The starting design is a nanobody that sits against a helix and a neighboring loop of the divalent cation tolerance protein CutA from an unclassified Pseudonocardia. All structures and binding effects described here are computed: they are plausible, but none has been measured.

Target: MTLWEVSTATPTESDARALARSAVQAGLAAGAQVEGPVGSVFVHQGEYGEGQEWRVSLMTSEARRVALQGHLVECHVWENPQVTWRELGASDGCADWVERVTRAD

Starting nanobody: EVQLVESGGGLVQAGGSLRLFCAASGFTVSDSAMAWLRQAPGKRREWVALILDSGKKSYADSVKDRFTISRDNAKNTVSLQMNSLKPEDTAIYFCARYEDVDDDLWGQGTQVTVSS

Predicted starting complex, target first:
């Protein structure tokens, strides 16, 4: 059983909450955490930049990972948002919970 | 006081259309992310559509290309145009404000029933 953390970042807390809530309420993630503000440093179109962002971290199953990634891109305020993912180890109860909540109907 | 009131539900034949309305009071809809959700009997409430404060719209895969979320800032309302309705769309539809973690505002819902 493979579990995933899928992550993105947004320019405002309101945008982060919208992504978190819509993803969970779509059954694409079992849970989400919004954290921020965080400092952001980057290069965009050849220019160094800094700012503040809010991170969204979402826990999901292998079955829904690709759909969740698509949801985040589709619903994001930015046209080309950063969406990253990594595999998670989880306790048995956590793994069962994630699989149950994200099971397609 | 902050309130959301849904209206426009009813009985419609498969292939038909309905337009739902959500009237907001106590806050400005354009300042918040607004969503439509639905709940069929025995199922959990599921997200249907989202409009961000920026105006960007997004939809669940099951309703994409059939439903359109809109807002009318002058009337302080959000609406959901539902076309090509299917029996699977039968549910109570709720308007919601996604303001913050502790302030999850919901309306009472409006019933949509799609007959085959």

Numbering runs sequentially along each chain, without an antibody scheme. The binder's framework W47 and CDR3 Y98 cover the target helix around S22 and Q25, while CDR2 residues L52, K56 and S58 meet the target stretch from E74 to V77. Binder K64 forms a salt bridge with target E74, and binder D53 lies near the like-charged target D15. This design is the first lead, and each mutant is made from, and compared with, the current lead.

What does D104W in the binder's CDR3 do?

Result: Predicted affinity falls sharply. D104 has no stable contact with the target, and with tryptophan the nanobody cannot be placed reliably. Since the aspartate has little to lose, the bulky new ring is the likely problem.

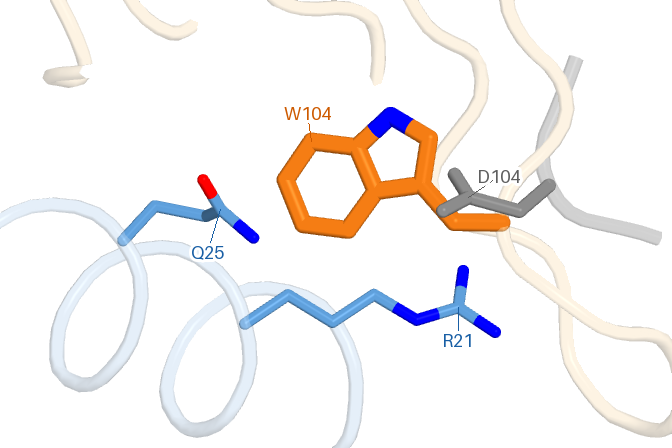
D104W near target R21 and Q25, with the old side chain gray, the new one orange and target residues blue. Here and below, any dashes link polar atoms that lie close in one sampled model; some don't hold up in repeat predictions, and the text doesn't count them.

How does L52Y in CDR2 fare?

Result: This mutant is a much poorer predicted binder. L52 rests against target V77, whereas tyrosine leaves the binding arrangement uncertain. The larger ring may not fit with CDR2 seated as it is.

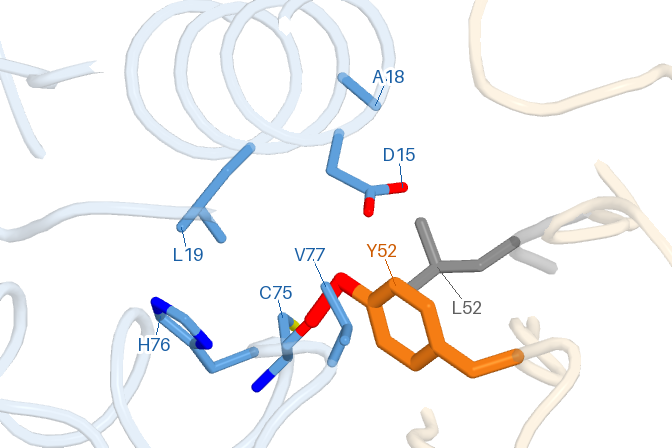
L52Y beside target D15, A18 and C75 to V77.

What happens when Y98F removes a hydroxyl from CDR3?

Result: The change is predicted to be severely damaging. Y98 lies across target A18, R21, S22 and Q25 and hydrogen-bonds to Q25. Phenylalanine keeps the ring but yields no dependable complex, suggesting that the hydroxyl helps anchor it.

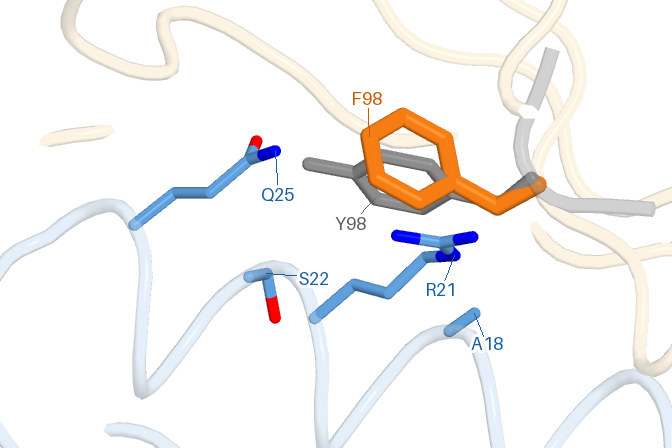
Y98F against target A18, R21, S22 and Q25.

What is the effect of S58G in CDR2?

Result: Predicted affinity rises greatly, and this mutant becomes the current lead. Serine packs against target E74 and C75, while glycine only grazes C75. Binder K56 trades a hydrogen bond to the backbone of target E74 for one to that of W78, and binder D104 reaches target R21. Removing the side chain may give CDR2 room or flexibility to settle.

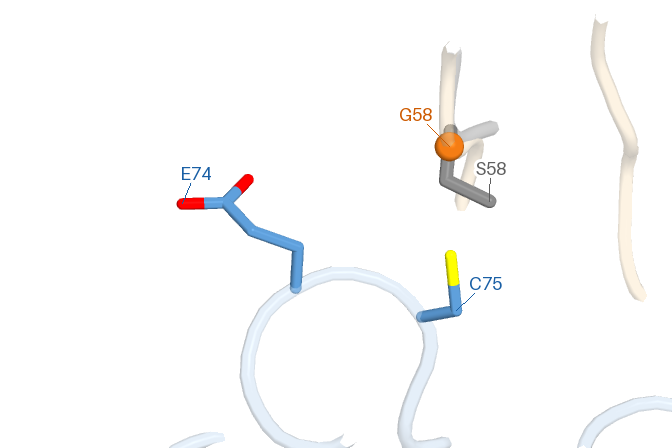
S58G next to target E74 and C75.

How does the current lead respond to Y98S?

Result: It becomes a far poorer predicted binder. Tyrosine's contacts along the target helix give way to an uncertain placement. Serine has a hydroxyl, but is probably too short to reach target Q25 or cover the helix.

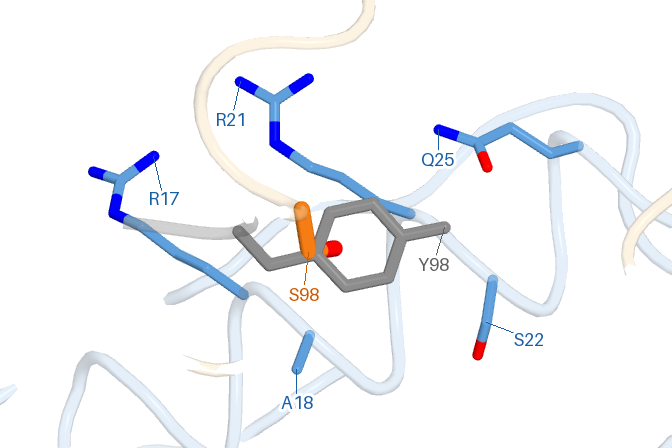
Y98S facing target R17, A18, R21, S22 and Q25.

What follows from putting a positive charge in CDR2 with L52R?

Result: Predicted affinity falls steeply. Leucine offers target V77 a nonpolar partner, and arginine produces no convincing complex. Although target D15 is nearby, a long charged chain may be costly to bury here.

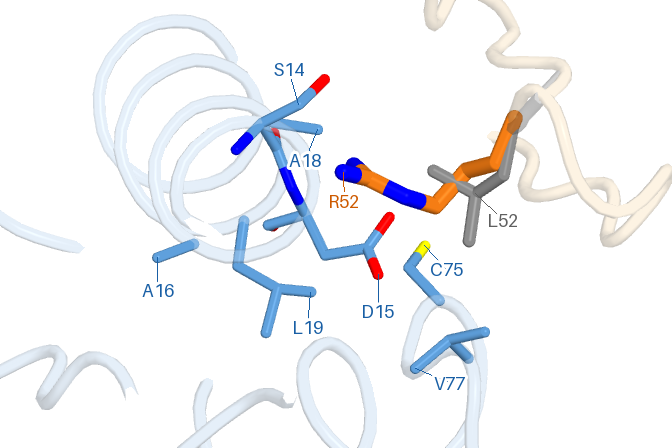
L52R overlaid on the earlier design's pose, near target D15, A18, C75 and V77.

How does a different ring, Y98H, perform?

Result: It is predicted to be highly damaging. The nanobody has no well-defined position with histidine, whose smaller ring probably cannot reproduce both tyrosine's packing and its hydrogen bond to target Q25.

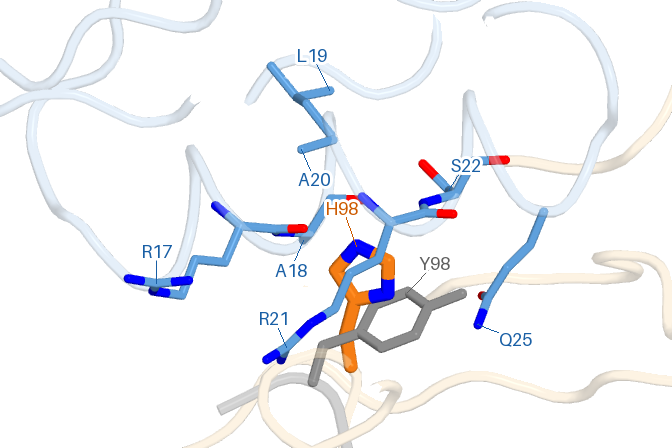
Y98H overlaid on the earlier design's pose, along target R17 to S22 and Q25.

What does L52Y do in a binder that carries G58?

Result: The mutant is a better predicted binder and becomes the current lead. Where leucine touches target V77, tyrosine also meets D15, A18 and H76 and hydrogen-bonds to the C75 backbone, though binder L50 and K56 give up some loop contacts. The same change is damaging alongside S58, so its value depends on G58, which perhaps lets the loop accommodate the ring.

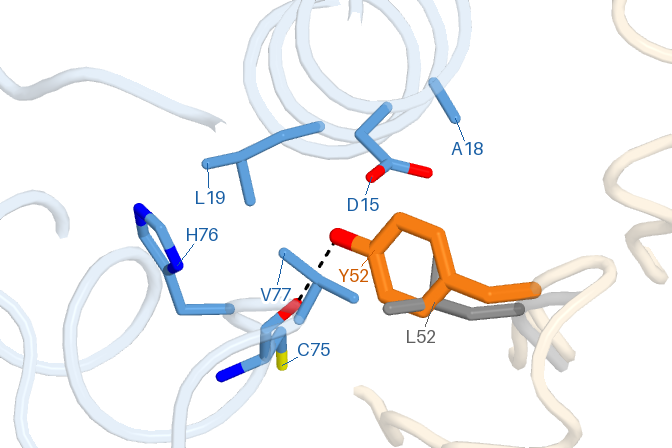
L52Y among target D15, A18, L19 and C75 to V77.

What comes of S32A in CDR1?

Result: The change is predicted to be tolerated, with no clear gain, and is not kept. Neither serine nor alanine steadily touches the target, which probably explains the indifference.

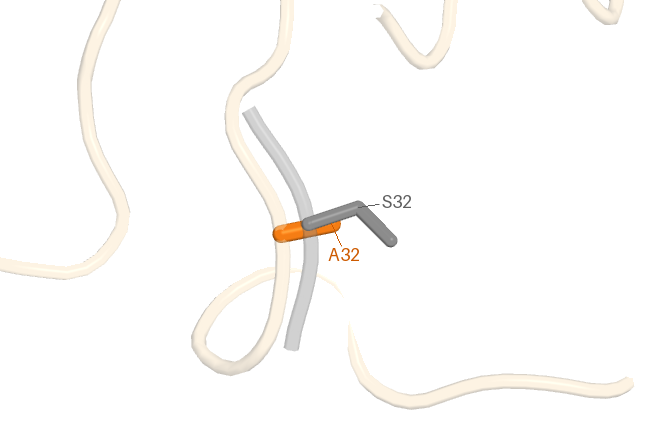
S32A, with no target residue close enough to draw.

What happens when K56Q removes a charge from CDR2?

Result: Predicted affinity falls a long way. K56 hydrogen-bonds to the backbone of target H76, lies against V77 and forms a salt bridge with E79. Glutamine gives no reliable arrangement, plausibly because it is shorter and cannot pair charges.

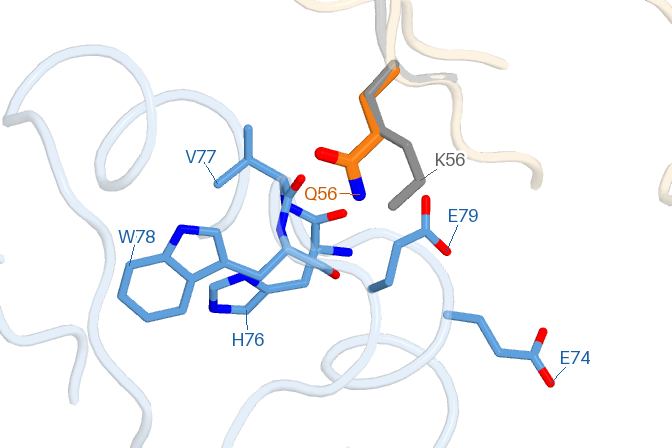
K56Q overlaid on the earlier design's pose, by target E74 and H76 to E79.

How does the aliphatic change Y98L turn out?

Result: A much poorer predicted binder emerges. In the current lead, Y98 contacts target A18, R21 and Q25, but leucine leaves the complex unresolved. Hydrophobicity apparently cannot replace a flat ring tipped with a hydrogen-bonding group.

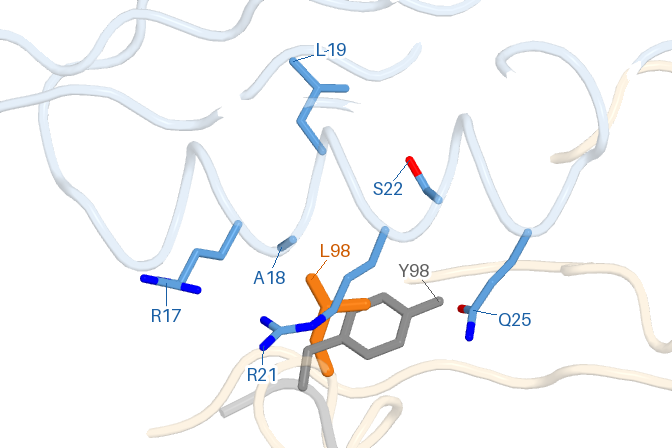
Y98L overlaid on the earlier design's pose, near target A18, R21, S22 and Q25.

What does D104I do in CDR3?

Result: It is predicted to be advantageous and joins the current lead. D104 has no persistent contact at this stage, whereas isoleucine packs against target R21, and the backbone of binder D102 gains a hydrogen bond to that arginine. Arginine's hydrocarbon stem may suit a compact nonpolar neighbor better than one as large as tryptophan.

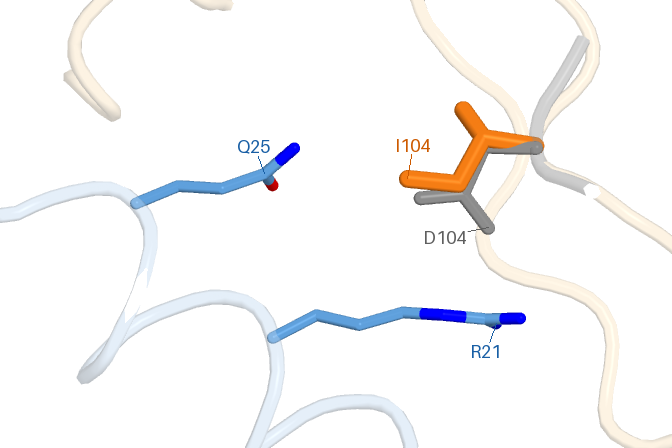
D104I beside target R21 and Q25.

What is the combined effect of S54V, E99D and V101I in the binder?

Result: Together they are predicted to be very damaging. Beforehand, binder S54 brushes target V77, the E99 backbone hydrogen-bonds to target R21, and binder V101 makes no lasting contact. The mutant cannot be positioned with confidence, and no single change can be blamed from this comparison.

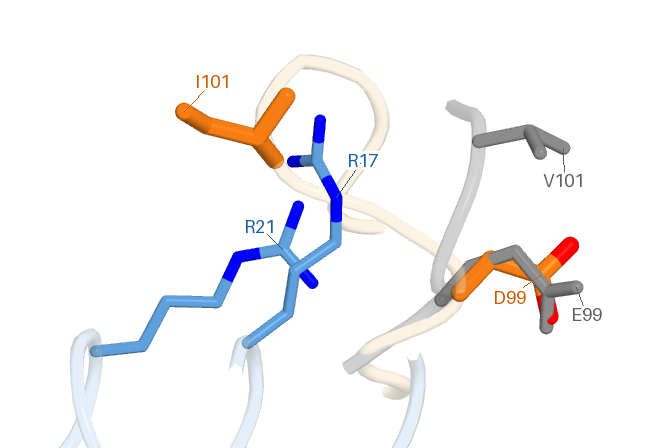
V101I and E99D overlaid on the earlier design's pose, near target R17 and R21.

How does D53P in CDR2 affect binding?

Result: Predicted affinity falls heavily. The change removes a negative charge near target D15, yet no trustworthy complex results. The contacts do not explain this, though proline's rigid backbone could distort CDR2.

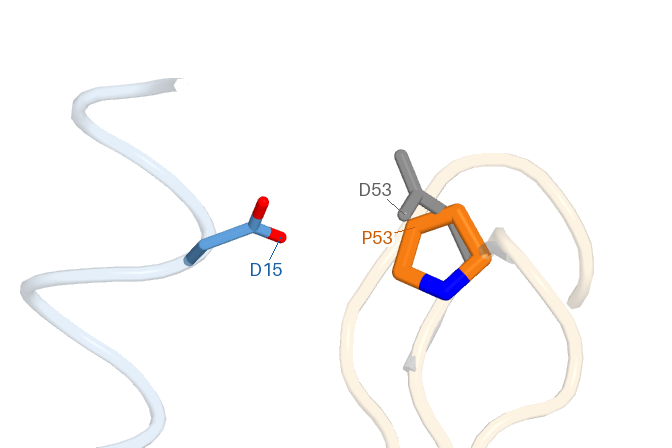
D53P overlaid on the earlier design's pose, near target D15.

What if binder changes E99D and V101I come with D103E?

Result: Predicted affinity rises, and all three enter the current lead. Position 99 shifts its backbone hydrogen bond from target R21 to S14, and packs there too. I101 lies against target E13 and R17, bonding to R17 through its backbone, while E103 only skims target R21. Binder Y98 and D100 gain hydrogen bonds with R21, although D100 leaves target S14 and R17 and binder W47 leaves target A26. The gain belongs to the group, but the contrast casts suspicion on S54V in the earlier trio.

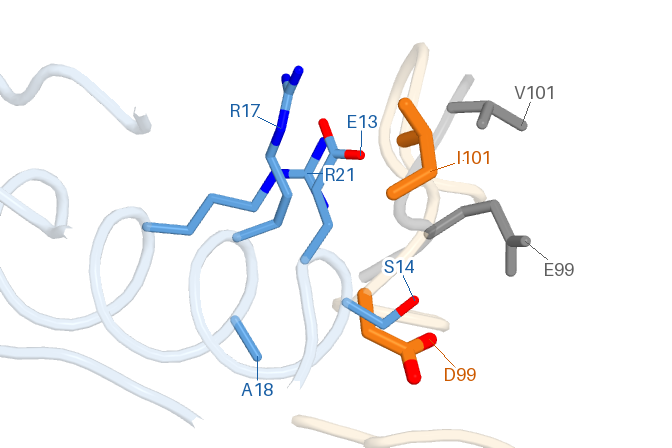
E99D and V101I with target E13, S14, R17, A18 and R21.

What happens when Y52L restores the original leucine?

Result: Predicted affinity is essentially unchanged, and the current lead keeps Y52. Leucine retains target V77 but loses H76 and the hydrogen bond to C75. Among other shifts, binder W47 and L50 gain packing against C75, which may compensate. Tyrosine's advantage thus seems to depend on the rest of the interface.

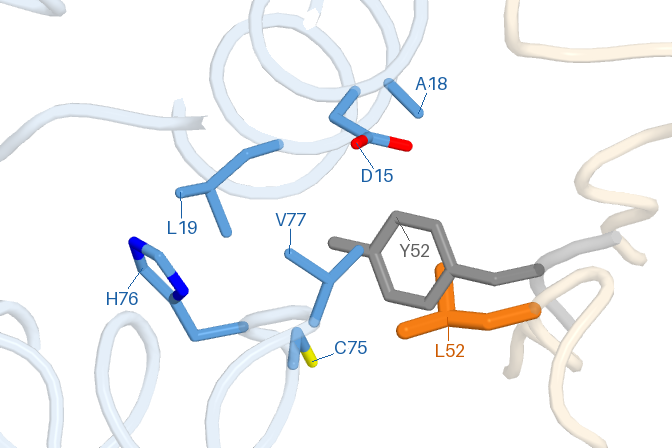
Y52L near target D15, A18 and C75 to V77.

How does A33G in CDR1 fare?

Result: It is predicted to be tolerated, without benefit, and is not carried forward. Alanine's faint contact with target A18 disappears, while binder L50 picks up A18 and binder K56 picks up target V77. The methyl group appears dispensable.

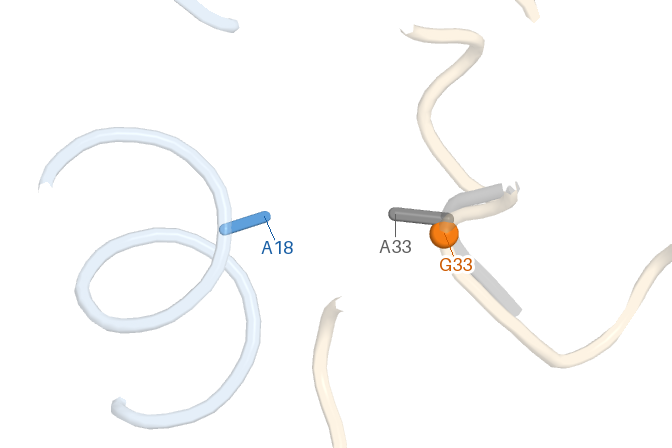
A33G beside target A18.

What do L50F, S54Q and Y98D do together?

Result: They make a far poorer predicted binder, with no dependable placement. In the current lead, L50 lightly touches target A18 and S22, S54 grazes target V77, and Y98 packs along the helix with hydrogen bonds to target R21 and Q25. Y98D is the natural suspect given the other replacements there, but it is not tested alone.

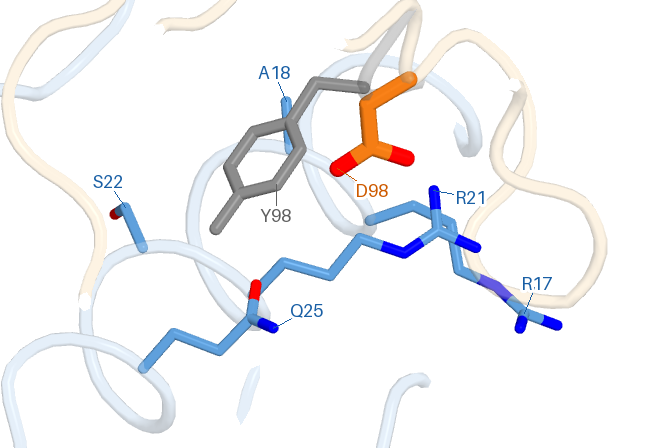
Y98D overlaid on the earlier design's pose, facing target R17, A18, R21, S22 and Q25.

The best design overall carries L52Y, S58G, E99D, V101I, D103E and D104I. It is a far better predicted binder than the start, with a confidently modelled interface.

Final nanobody: EVQLVESGGGLVQAGGSLRLFCAASGFTVSDSAMAWLRQAPGKRREWVALIYDSGKKGYADSVKDRFTISRDNAKNTVSLQMNSLKPEDTAIYFCARYDDIDEILWGQGTQVTVSS

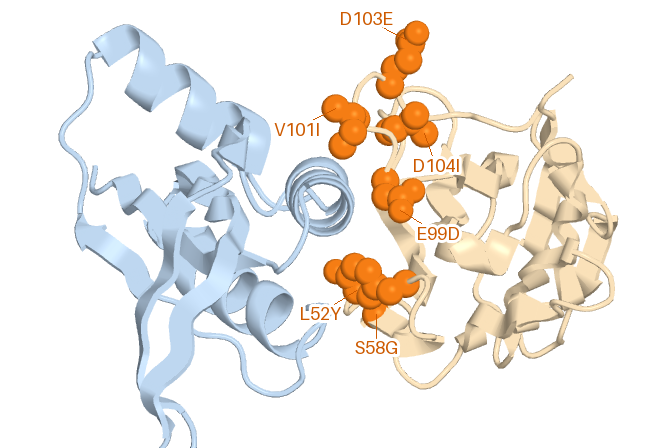
The final complex, with the target pale blue, the binder pale orange and side chains that differ from the start as orange spheres.

Against this target, the predictions favor a binder that holds both the helix and the adjoining loop. On the helix, they call for tyrosine at binder position 98, apparently for both its ring and its hydroxyl, with framework W47 and L37 also meeting target Q25. They favor isoleucine at 104 against target R21, and the group D99, I101 and E103, which brings CDR3 against target E13, S14 and R17.

On the loop side, the predictions favor lysine at binder position 56, reaching the target backbone and E79, and glycine at 58. Position 52 takes leucine or, with G58 present, tyrosine against target V77. The changes they warn against are replacing Y98, swapping K56 for glutamine, and introducing arginine at 52, proline at 53 or tryptophan at 104.